# Reshaping a nanobody's interface with a DUF2508 protein

The target is a DUF2508 domain-containing protein from Paenibacillus, possibly just one domain of it.

Target sequence: MDALQWTDRLRQEIYEAHLEWENANRFFDYALGKDQIDYAIYAIITAEKRYDSLLRTAKRACKSWSEWRAVQ

Starting nanobody (VHH): QWQLVESGGGLVQAGGSLRLSCTASGFTVGDYLMGWYRQTAGNEREWVAFILPSGTLYYADSVKGRFTISRDNAKNTVYLQMNSLKPEDTAVYYCAAYDAEAARFSHWGQGTPVTVSS

Predicted starting complex, target first:
Amino acid sequence: MDALQWTDRLRQEIYEAHLEWENANRFFDYALGKDQIDYAIYAIITAEKRYDSLLRTAKRACKSWSEWRAVQ
Amino acid sequence: QWQLVESGGGLVQAGGSLRLSCTASGFTVGDYLMGWYRQTAGNEREWVAFILPSGTLYYADSVKGRFTISRDNAKNTVYLQMNSLKPEDTAVYYCAAYDAEAARFSHWGQGTPVTVSS
Repeated sequence: MDALQWTDRLRQEIYEAHLEWENANRFFDYALGKDQIDYAIYAIITAEKRYDSLLRTAKRACKSWSEWRAVQ
Repeated sequence: QWQLVESGGGLVQAGGSLRLSCTASGFTVGDYLMGWYRQTAGNEREWVAFILPSGTLYYADSVKGRFTISRDNAKNTVYLQMNSLKPEDTAVYYCAAYDAEAARFSHWGQGTPVTVSS
């Protein structure tokens, strides 16, 4: 599997993470009472952290690919 | 020890404004999801506004466009600017910090009462 195949997989995961964030926000919009609100907040925070982690991974992958090609 | 102290509540006429402050000690407000809740007699606390560490803001529908949550990390303080106040905004307002390990708001201030007269 080459580096371009890895970036396509990361793009798909980033798209899916964004959908999870949208779903968490939709659940928050319908949350009733303290318990559901507490859960919805946890889901939003978790989705944001996953999205940020995937973006950092994508940034490092692109940097590593560029640096690897430059050394060759 | 984690401590939250609210201030700025009081009596105000409908259409008026108040600014609530919540000063934290024992932790940095910018690292945690901070929020404002309010409570009327005989009812459960209801959420008003949240500010995430990322700076993302959430507002209850009943306060959108009238209330603004913000923070000043240098003063370790979270604010709630309340404009165009209505009698139905009358409540005790609580500052709270979210505990991600417990998946709930587990740290609360003492509350600051707000009364909006018609």

The nanobody sits against a helical surface. Its Leu33, Trp47, Phe50 and Phe105 cover a hydrophobic patch formed by the target's Phe28, Ile37, Ile41 and Ile45, while Tyr58 in CDR2 and Tyr98 in CDR3 add packing and hydrogen bonds. Numbering is sequential along each chain.

All structures and binding outcomes here come from computation, not experiment. Each design is made from, and compared with, the best so far, called the working design.

## CDR2 and the interface tyrosines

The first design is L52K/Y98M. The binder's Leu52 only grazes target Ile44 and Glu48, whereas Tyr98 hydrogen-bonds to the backbone of target Asp38 and Tyr42 and packs against Ile41 and Ile45. The result is a predicted loss. No reliable pose emerges, possibly because methionine cannot replace those hydrogen bonds.

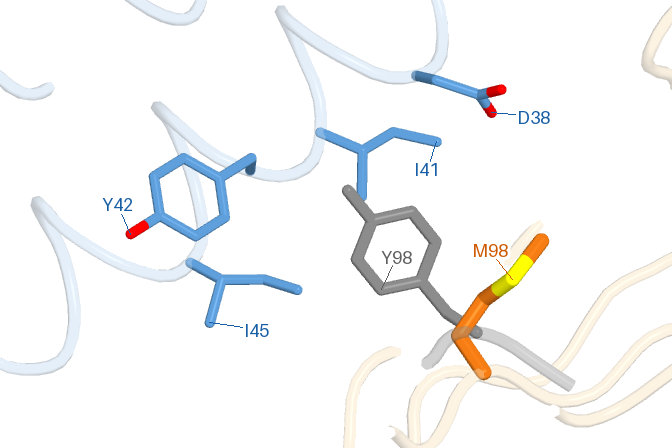
Y98M is overlaid on the earlier pose, with the old side chain gray, the new one orange, and target Asp38, Ile41, Tyr42 and Ile45 blue. Each close-up shows one of several predicted models, with close polar atoms joined by dashes; the text follows the consensus of the predictions, so the two can differ.

L52T/Y98D replaces the same loosely placed leucine and hydrogen-bonded tyrosine. The modelled interface deteriorates, and the binder's position becomes uncertain. A short, charged aspartate is probably a poor partner for the target's isoleucines, though Thr52 may contribute.

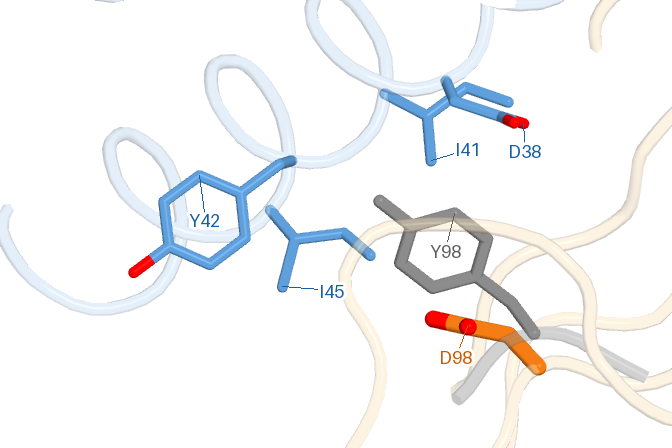
Y98D is overlaid on the earlier pose beside target Asp38, Ile41, Tyr42 and Ile45.

L52I/Y58W changes that leucine along with Tyr58, which hydrogen-bonds to target Asn25 and rests on Phe28 and Ile44. The pair is predicted to diminish binding. Without a dependable pose, one can only suspect that tryptophan's bulk or missing hydroxyl matters.

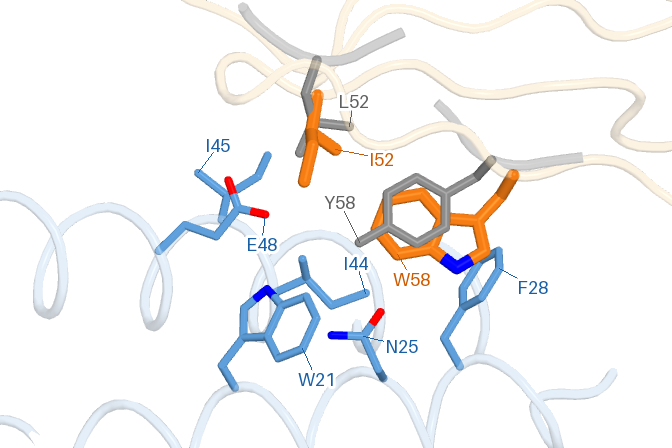
Y58W and L52I appear with target Trp21, Asn25, Phe28, Ile44, Ile45 and Glu48.

L52S/S54L swaps two CDR2 residues that both skim target Glu48. It brings a large predicted gain and becomes the working design. Ser52 and the backbone of Leu54 now hydrogen-bond to Glu48, and Leu54 lies against target Glu48 and Asp52. Elsewhere, Ala100 meets target Tyr42 and Trp47 leaves target Ile37. The swap seems to put a small hydrogen-bond donor beside the carboxylate and the leucine where it has room to pack.

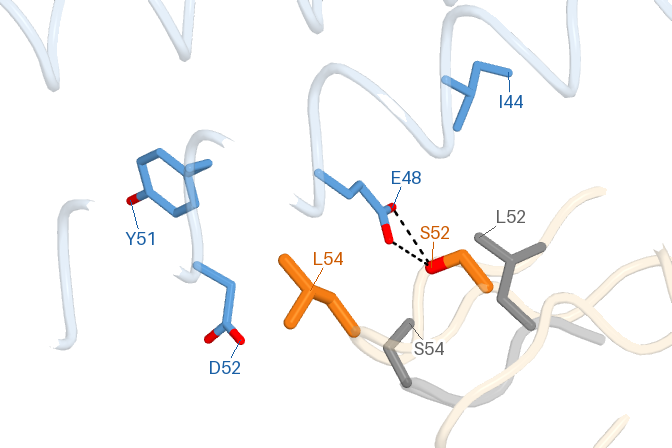
S54L and L52S appear with target Ile44, Glu48, Tyr51 and Asp52.

## Around the target's isoleucine patch

L33S/S52T/L54F alters both of those Glu48 partners and CDR1's Leu33, which covers target Ile41 and Ile45. The modelled interface deteriorates sharply. Thr52 keeps its hydrogen bond, but Phe54 loses the backbone one while reaching target Tyr51. Ser33 and Tyr98 lose target Ile41, and Tyr98 also loses its bond to Asp38. Together, the mutations probably unsettle the central packing.

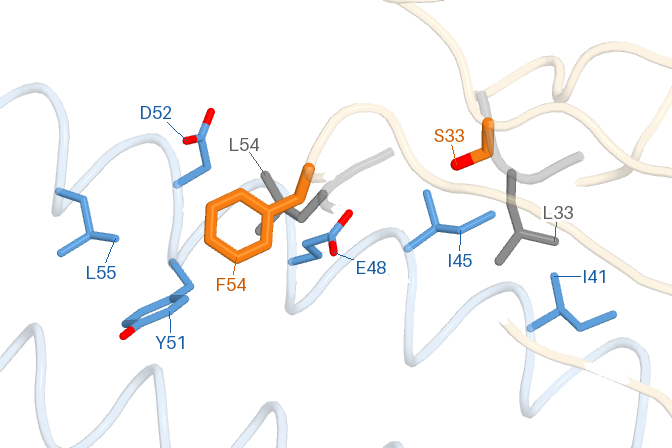
L54F and L33S are shown with target Ile41, Ile45, Glu48, Tyr51 and Asp52.

In S52Y/A103H, the outgoing serine bonds to target Glu48, and the alanine brushes target Asp38 and Tyr42. A large predicted loss follows, with no trustworthy pose. Two rings replacing small side chains may crowd the interface.

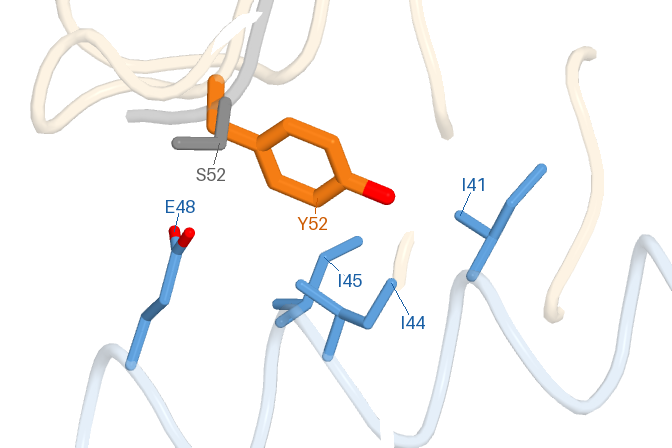
S52Y is shown with target Ile41, Ile44, Ile45 and Glu48.

L33F/T56V replaces the leucine over target Ile41 and Ile45, plus a threonine that touches target Trp21 and hydrogen-bonds to Glu48. Predicted binding is essentially unchanged, so the working design stays. Phe33 and Val56 keep the same packing partners, but the threonine's hydrogen bond goes, and Leu54 and Ala100 lose target Asp52 and Tyr42, respectively. The larger ring may offset these losses.

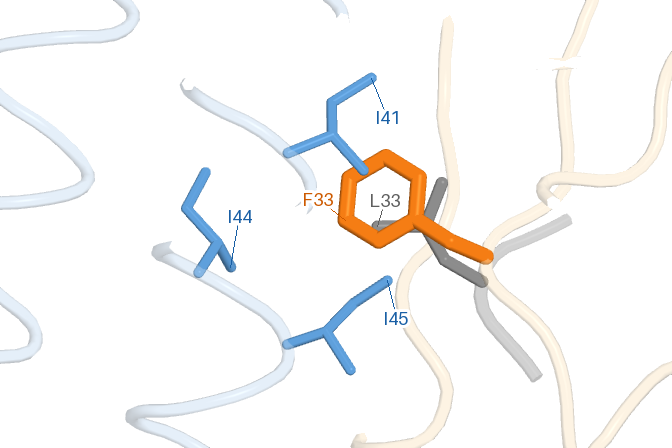
L33F appears beside target Ile41, Ile44 and Ile45.

F50L/Y98F changes Phe50, which lies on target Phe28 and Ile41, and Tyr98, which bonds to the target backbone. It is predicted to diminish binding greatly, and the binder cannot be placed with confidence. Losing the ring at 50, the hydroxyl at 98, or both could be responsible.

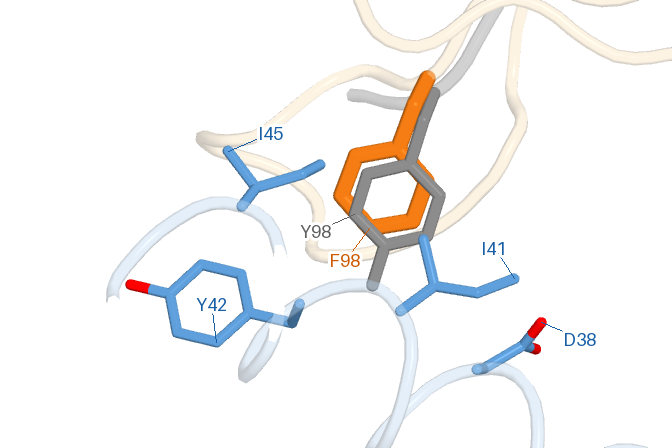
Y98F appears among target Asp38, Ile41, Tyr42 and Ile45.

L33F/A103I again enlarges the residue over target Ile41 and Ile45, now with the alanine that hardly reaches Asp38 and Tyr42. The modelled interface improves, and both mutations carry forward. Phe33 keeps its partners and Ile103 packs against target Tyr39 and Tyr42, although Tyr98 loses its bond to the Tyr42 backbone. The new hydrophobic contact is a plausible cause, but A103I is not tested alone.

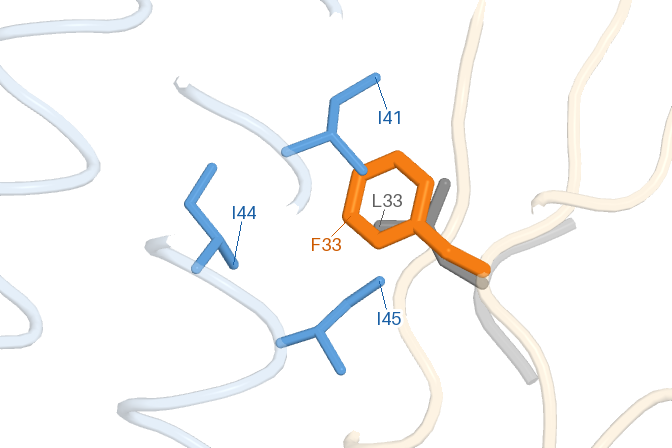
L33F is drawn with target Ile41, Ile44 and Ile45.

## CDR3 and the Glu48 side of the site

A100V/I103M/F105W alters CDR3, where Ala100 touches target Tyr42, Ile103 touches Tyr39 and Tyr42, and Phe105 touches Ile41. The outcome is a predicted loss. All those contacts persist, Val100 adds target Ile45 and Phe33 adds target Ile44, so the contacts do not explain the result.

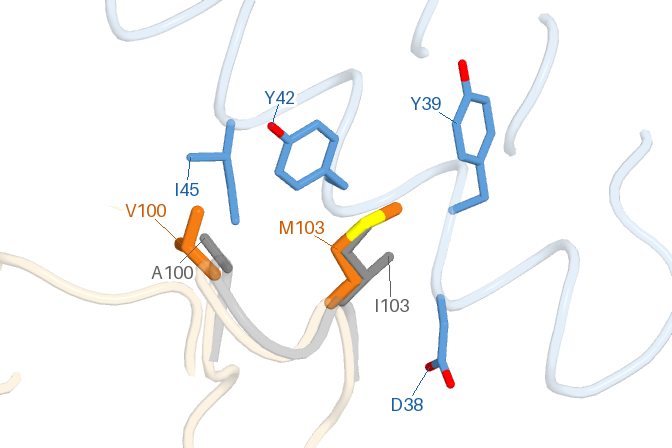
I103M and A100V are drawn with target Asp38, Tyr39, Tyr42 and Ile45.

F33K/L54T replaces the ring on target Ile41 and Ile45 and the leucine on target Glu48 and Asp52. The modelled interface deteriorates severely, leaving no credible pose. Burying lysine's charge against isoleucines is probably costly, and threonine offers less packing surface than leucine.

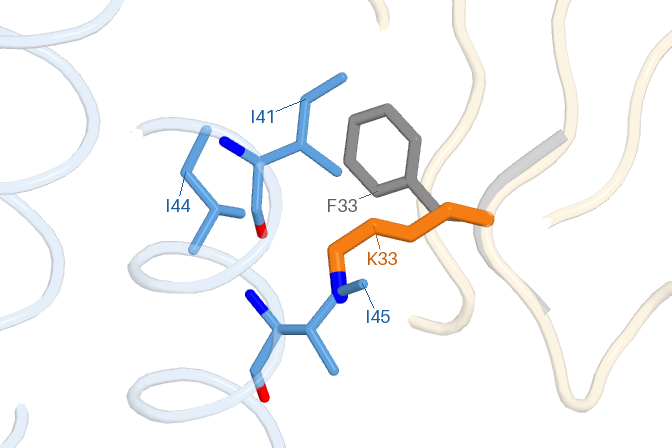
F33K is overlaid on the earlier pose near target Ile41, Ile44 and Ile45.

L54D/R104N changes the same leucine and Arg104, which sits at the fringe of target Lys34 and Asp38. The predicted loss is large and the pose unresolved. Repulsion between the new aspartate and the target's Glu48 and Asp52 is a likely contributor.

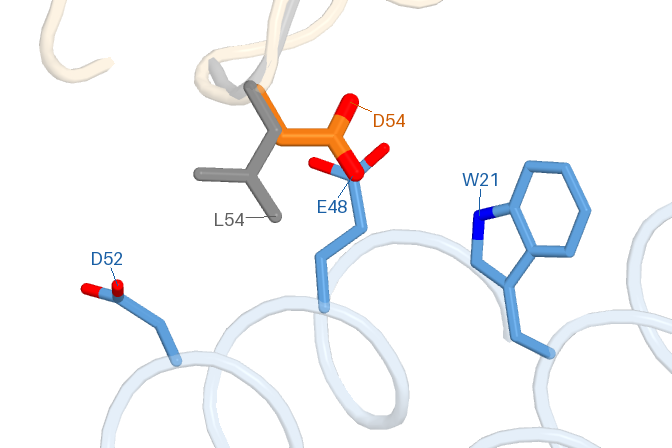
L54D is overlaid on the earlier pose near target Trp21, Glu48 and Asp52.

P53K/L54N/I103F replaces a proline that grazes target Glu48, the leucine beside it, and the isoleucine on target Tyr39 and Tyr42. It is predicted to diminish binding strongly. Lys53 scarcely engages Glu48, Asn54 and Thr56 lose their hydrogen bonds to it, and contacts with target Asp52 and Tyr39 drop away from positions 54 and 103. Both loops appear to fit less closely.

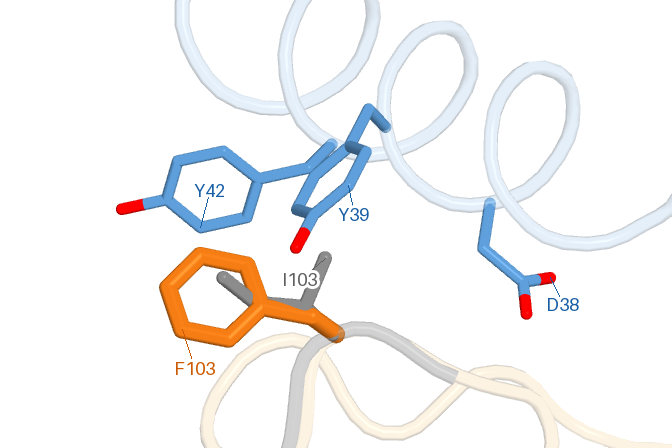
I103F is shown beside target Asp38, Tyr39 and Tyr42.

## The aromatic core and its rim

T56V/Y58S/Y98K changes residues that hydrogen-bond to target Glu48, Asn25 and the Asp38 backbone, respectively. A large predicted loss results, with no settled pose. Removing both tyrosine rings from the hydrophobic patch probably matters more than T56V, which was tolerated alongside L33F.

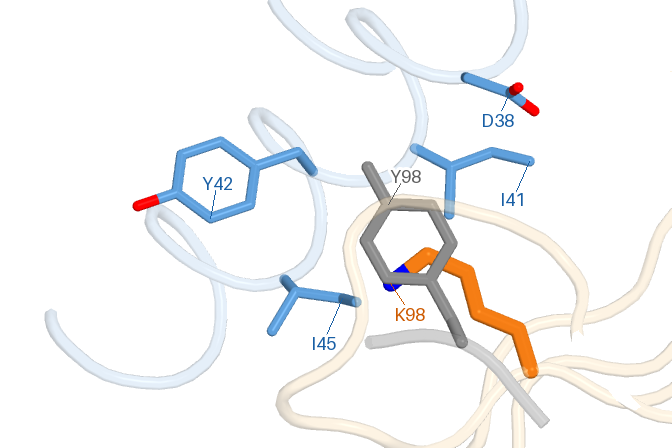
Y98K is shown among target Asp38, Ile41, Tyr42 and Ile45.

F33Y/L54Q/Y98W alters two rings that share target Ile41 and Ile45, plus the leucine on Glu48 and Asp52. The modelled interface deteriorates greatly. No pose is reliable, but extra polarity and bulk may be hard to accommodate over the isoleucines, and glutamine may pack less well than leucine.

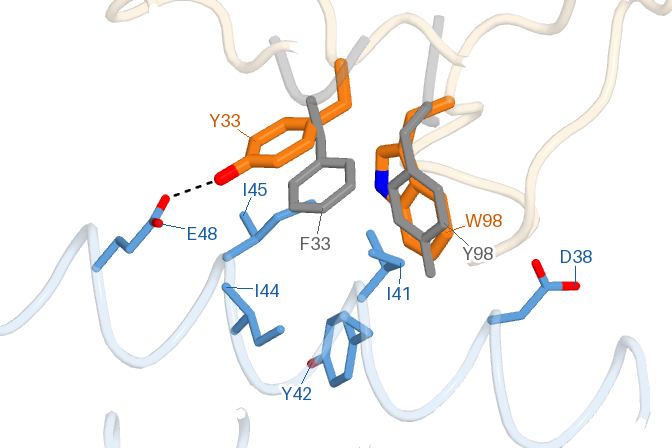
Y98W and F33Y appear with target Asp38, Ile41, Tyr42, Ile44, Ile45 and Glu48.

P53I/T56V/A100E replaces the proline near target Glu48, the threonine on Trp21 and Glu48, and the alanine on Tyr42. The combination is predicted to boost binding and becomes the working design. Ile53 packs against target Ile45 and bonds to Glu48 through its backbone, Val56 retains only Trp21, and Glu100 touches target Ile45 while forming a salt bridge with Lys49. Replacing proline frees a backbone NH, which together with the charge pair may outweigh the lost threonine bond.

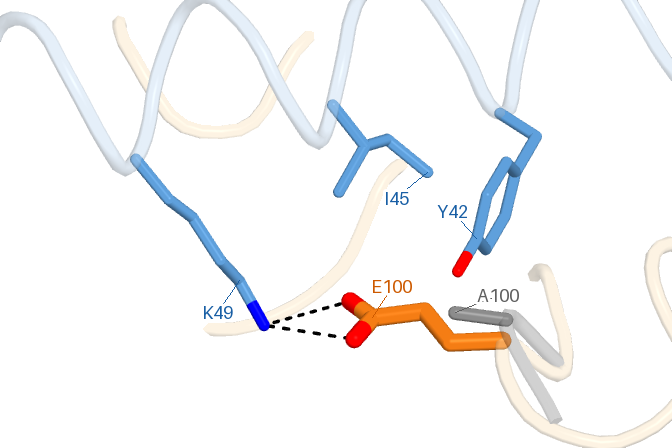
A100E appears with target Tyr42, Ile45 and Lys49.

G30S/I53P/L54S changes a glycine with no lasting target contact and the two residues whose backbones bond to target Glu48. This gives a predicted loss. Ser30 stays unengaged, Pro53 only skims Glu48, and although Ser54 bonds to that glutamate, Ser52 no longer does. Reduced CDR2 packing on target Ile45 and Asp52 probably adds to the cost.

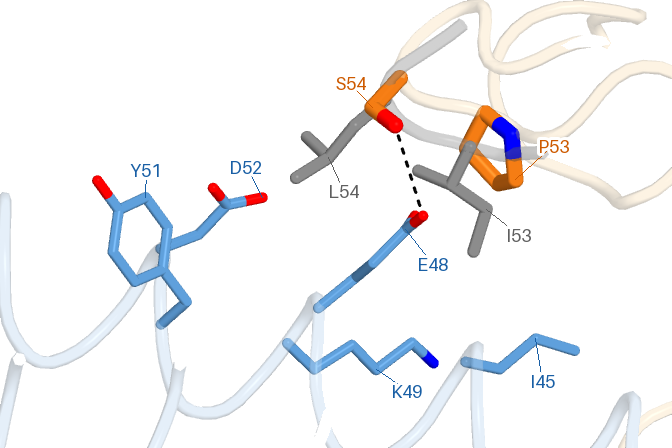
L54S and I53P appear with target Ile45, Glu48, Lys49, Tyr51 and Asp52.

## The whole interface

The best design carries L33F/L52S/P53I/S54L/T56V/A100E/A103I. It shows a large predicted gain over the start, with a confidently modelled interface.

Final sequence: QWQLVESGGGLVQAGGSLRLSCTASGFTVGDYFMGWYRQTAGNEREWVAFISILGVLYYADSVKGRFTISRDNAKNTVYLQMNSLKPEDTAVYYCAAYDEEAIRFSHWGQGTPVTVSS

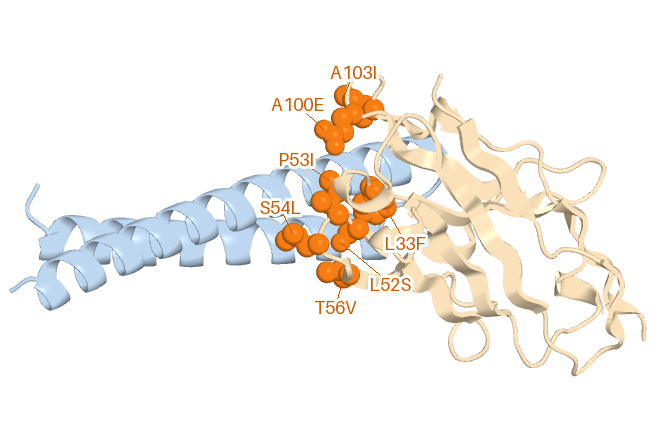
The final complex shows the target in pale blue and the binder in pale orange, with side chains that differ from the start as orange spheres.

The predictions favor an aromatic core over the target's Phe28, Ile41, Ile44 and Ile45, supplied by binder Phe33, Trp47, Phe50, Tyr58, Tyr98 and Phe105, with leucine also serviceable at 33. The two tyrosines add hydrogen bonds to target Asn25 and the Asp38 backbone, and every design replacing either is a predicted loss.

Around target Glu48, they favor a small serine at binder position 52 and aliphatic residues at 53 and 54, whose side chains pack while their backbones hydrogen-bond. At the rim, they favor valine or threonine at 56 against target Trp21, glutamate at 100 facing target Lys49, and isoleucine at 103 on target Tyr39 and Tyr42.

The predictions argue against charged or small polar residues over the isoleucine patch, a bulky side chain at binder position 52, and polar, acidic or aromatic replacements for Leu54. Because the mutations always come in groups, each single-position preference remains an inference.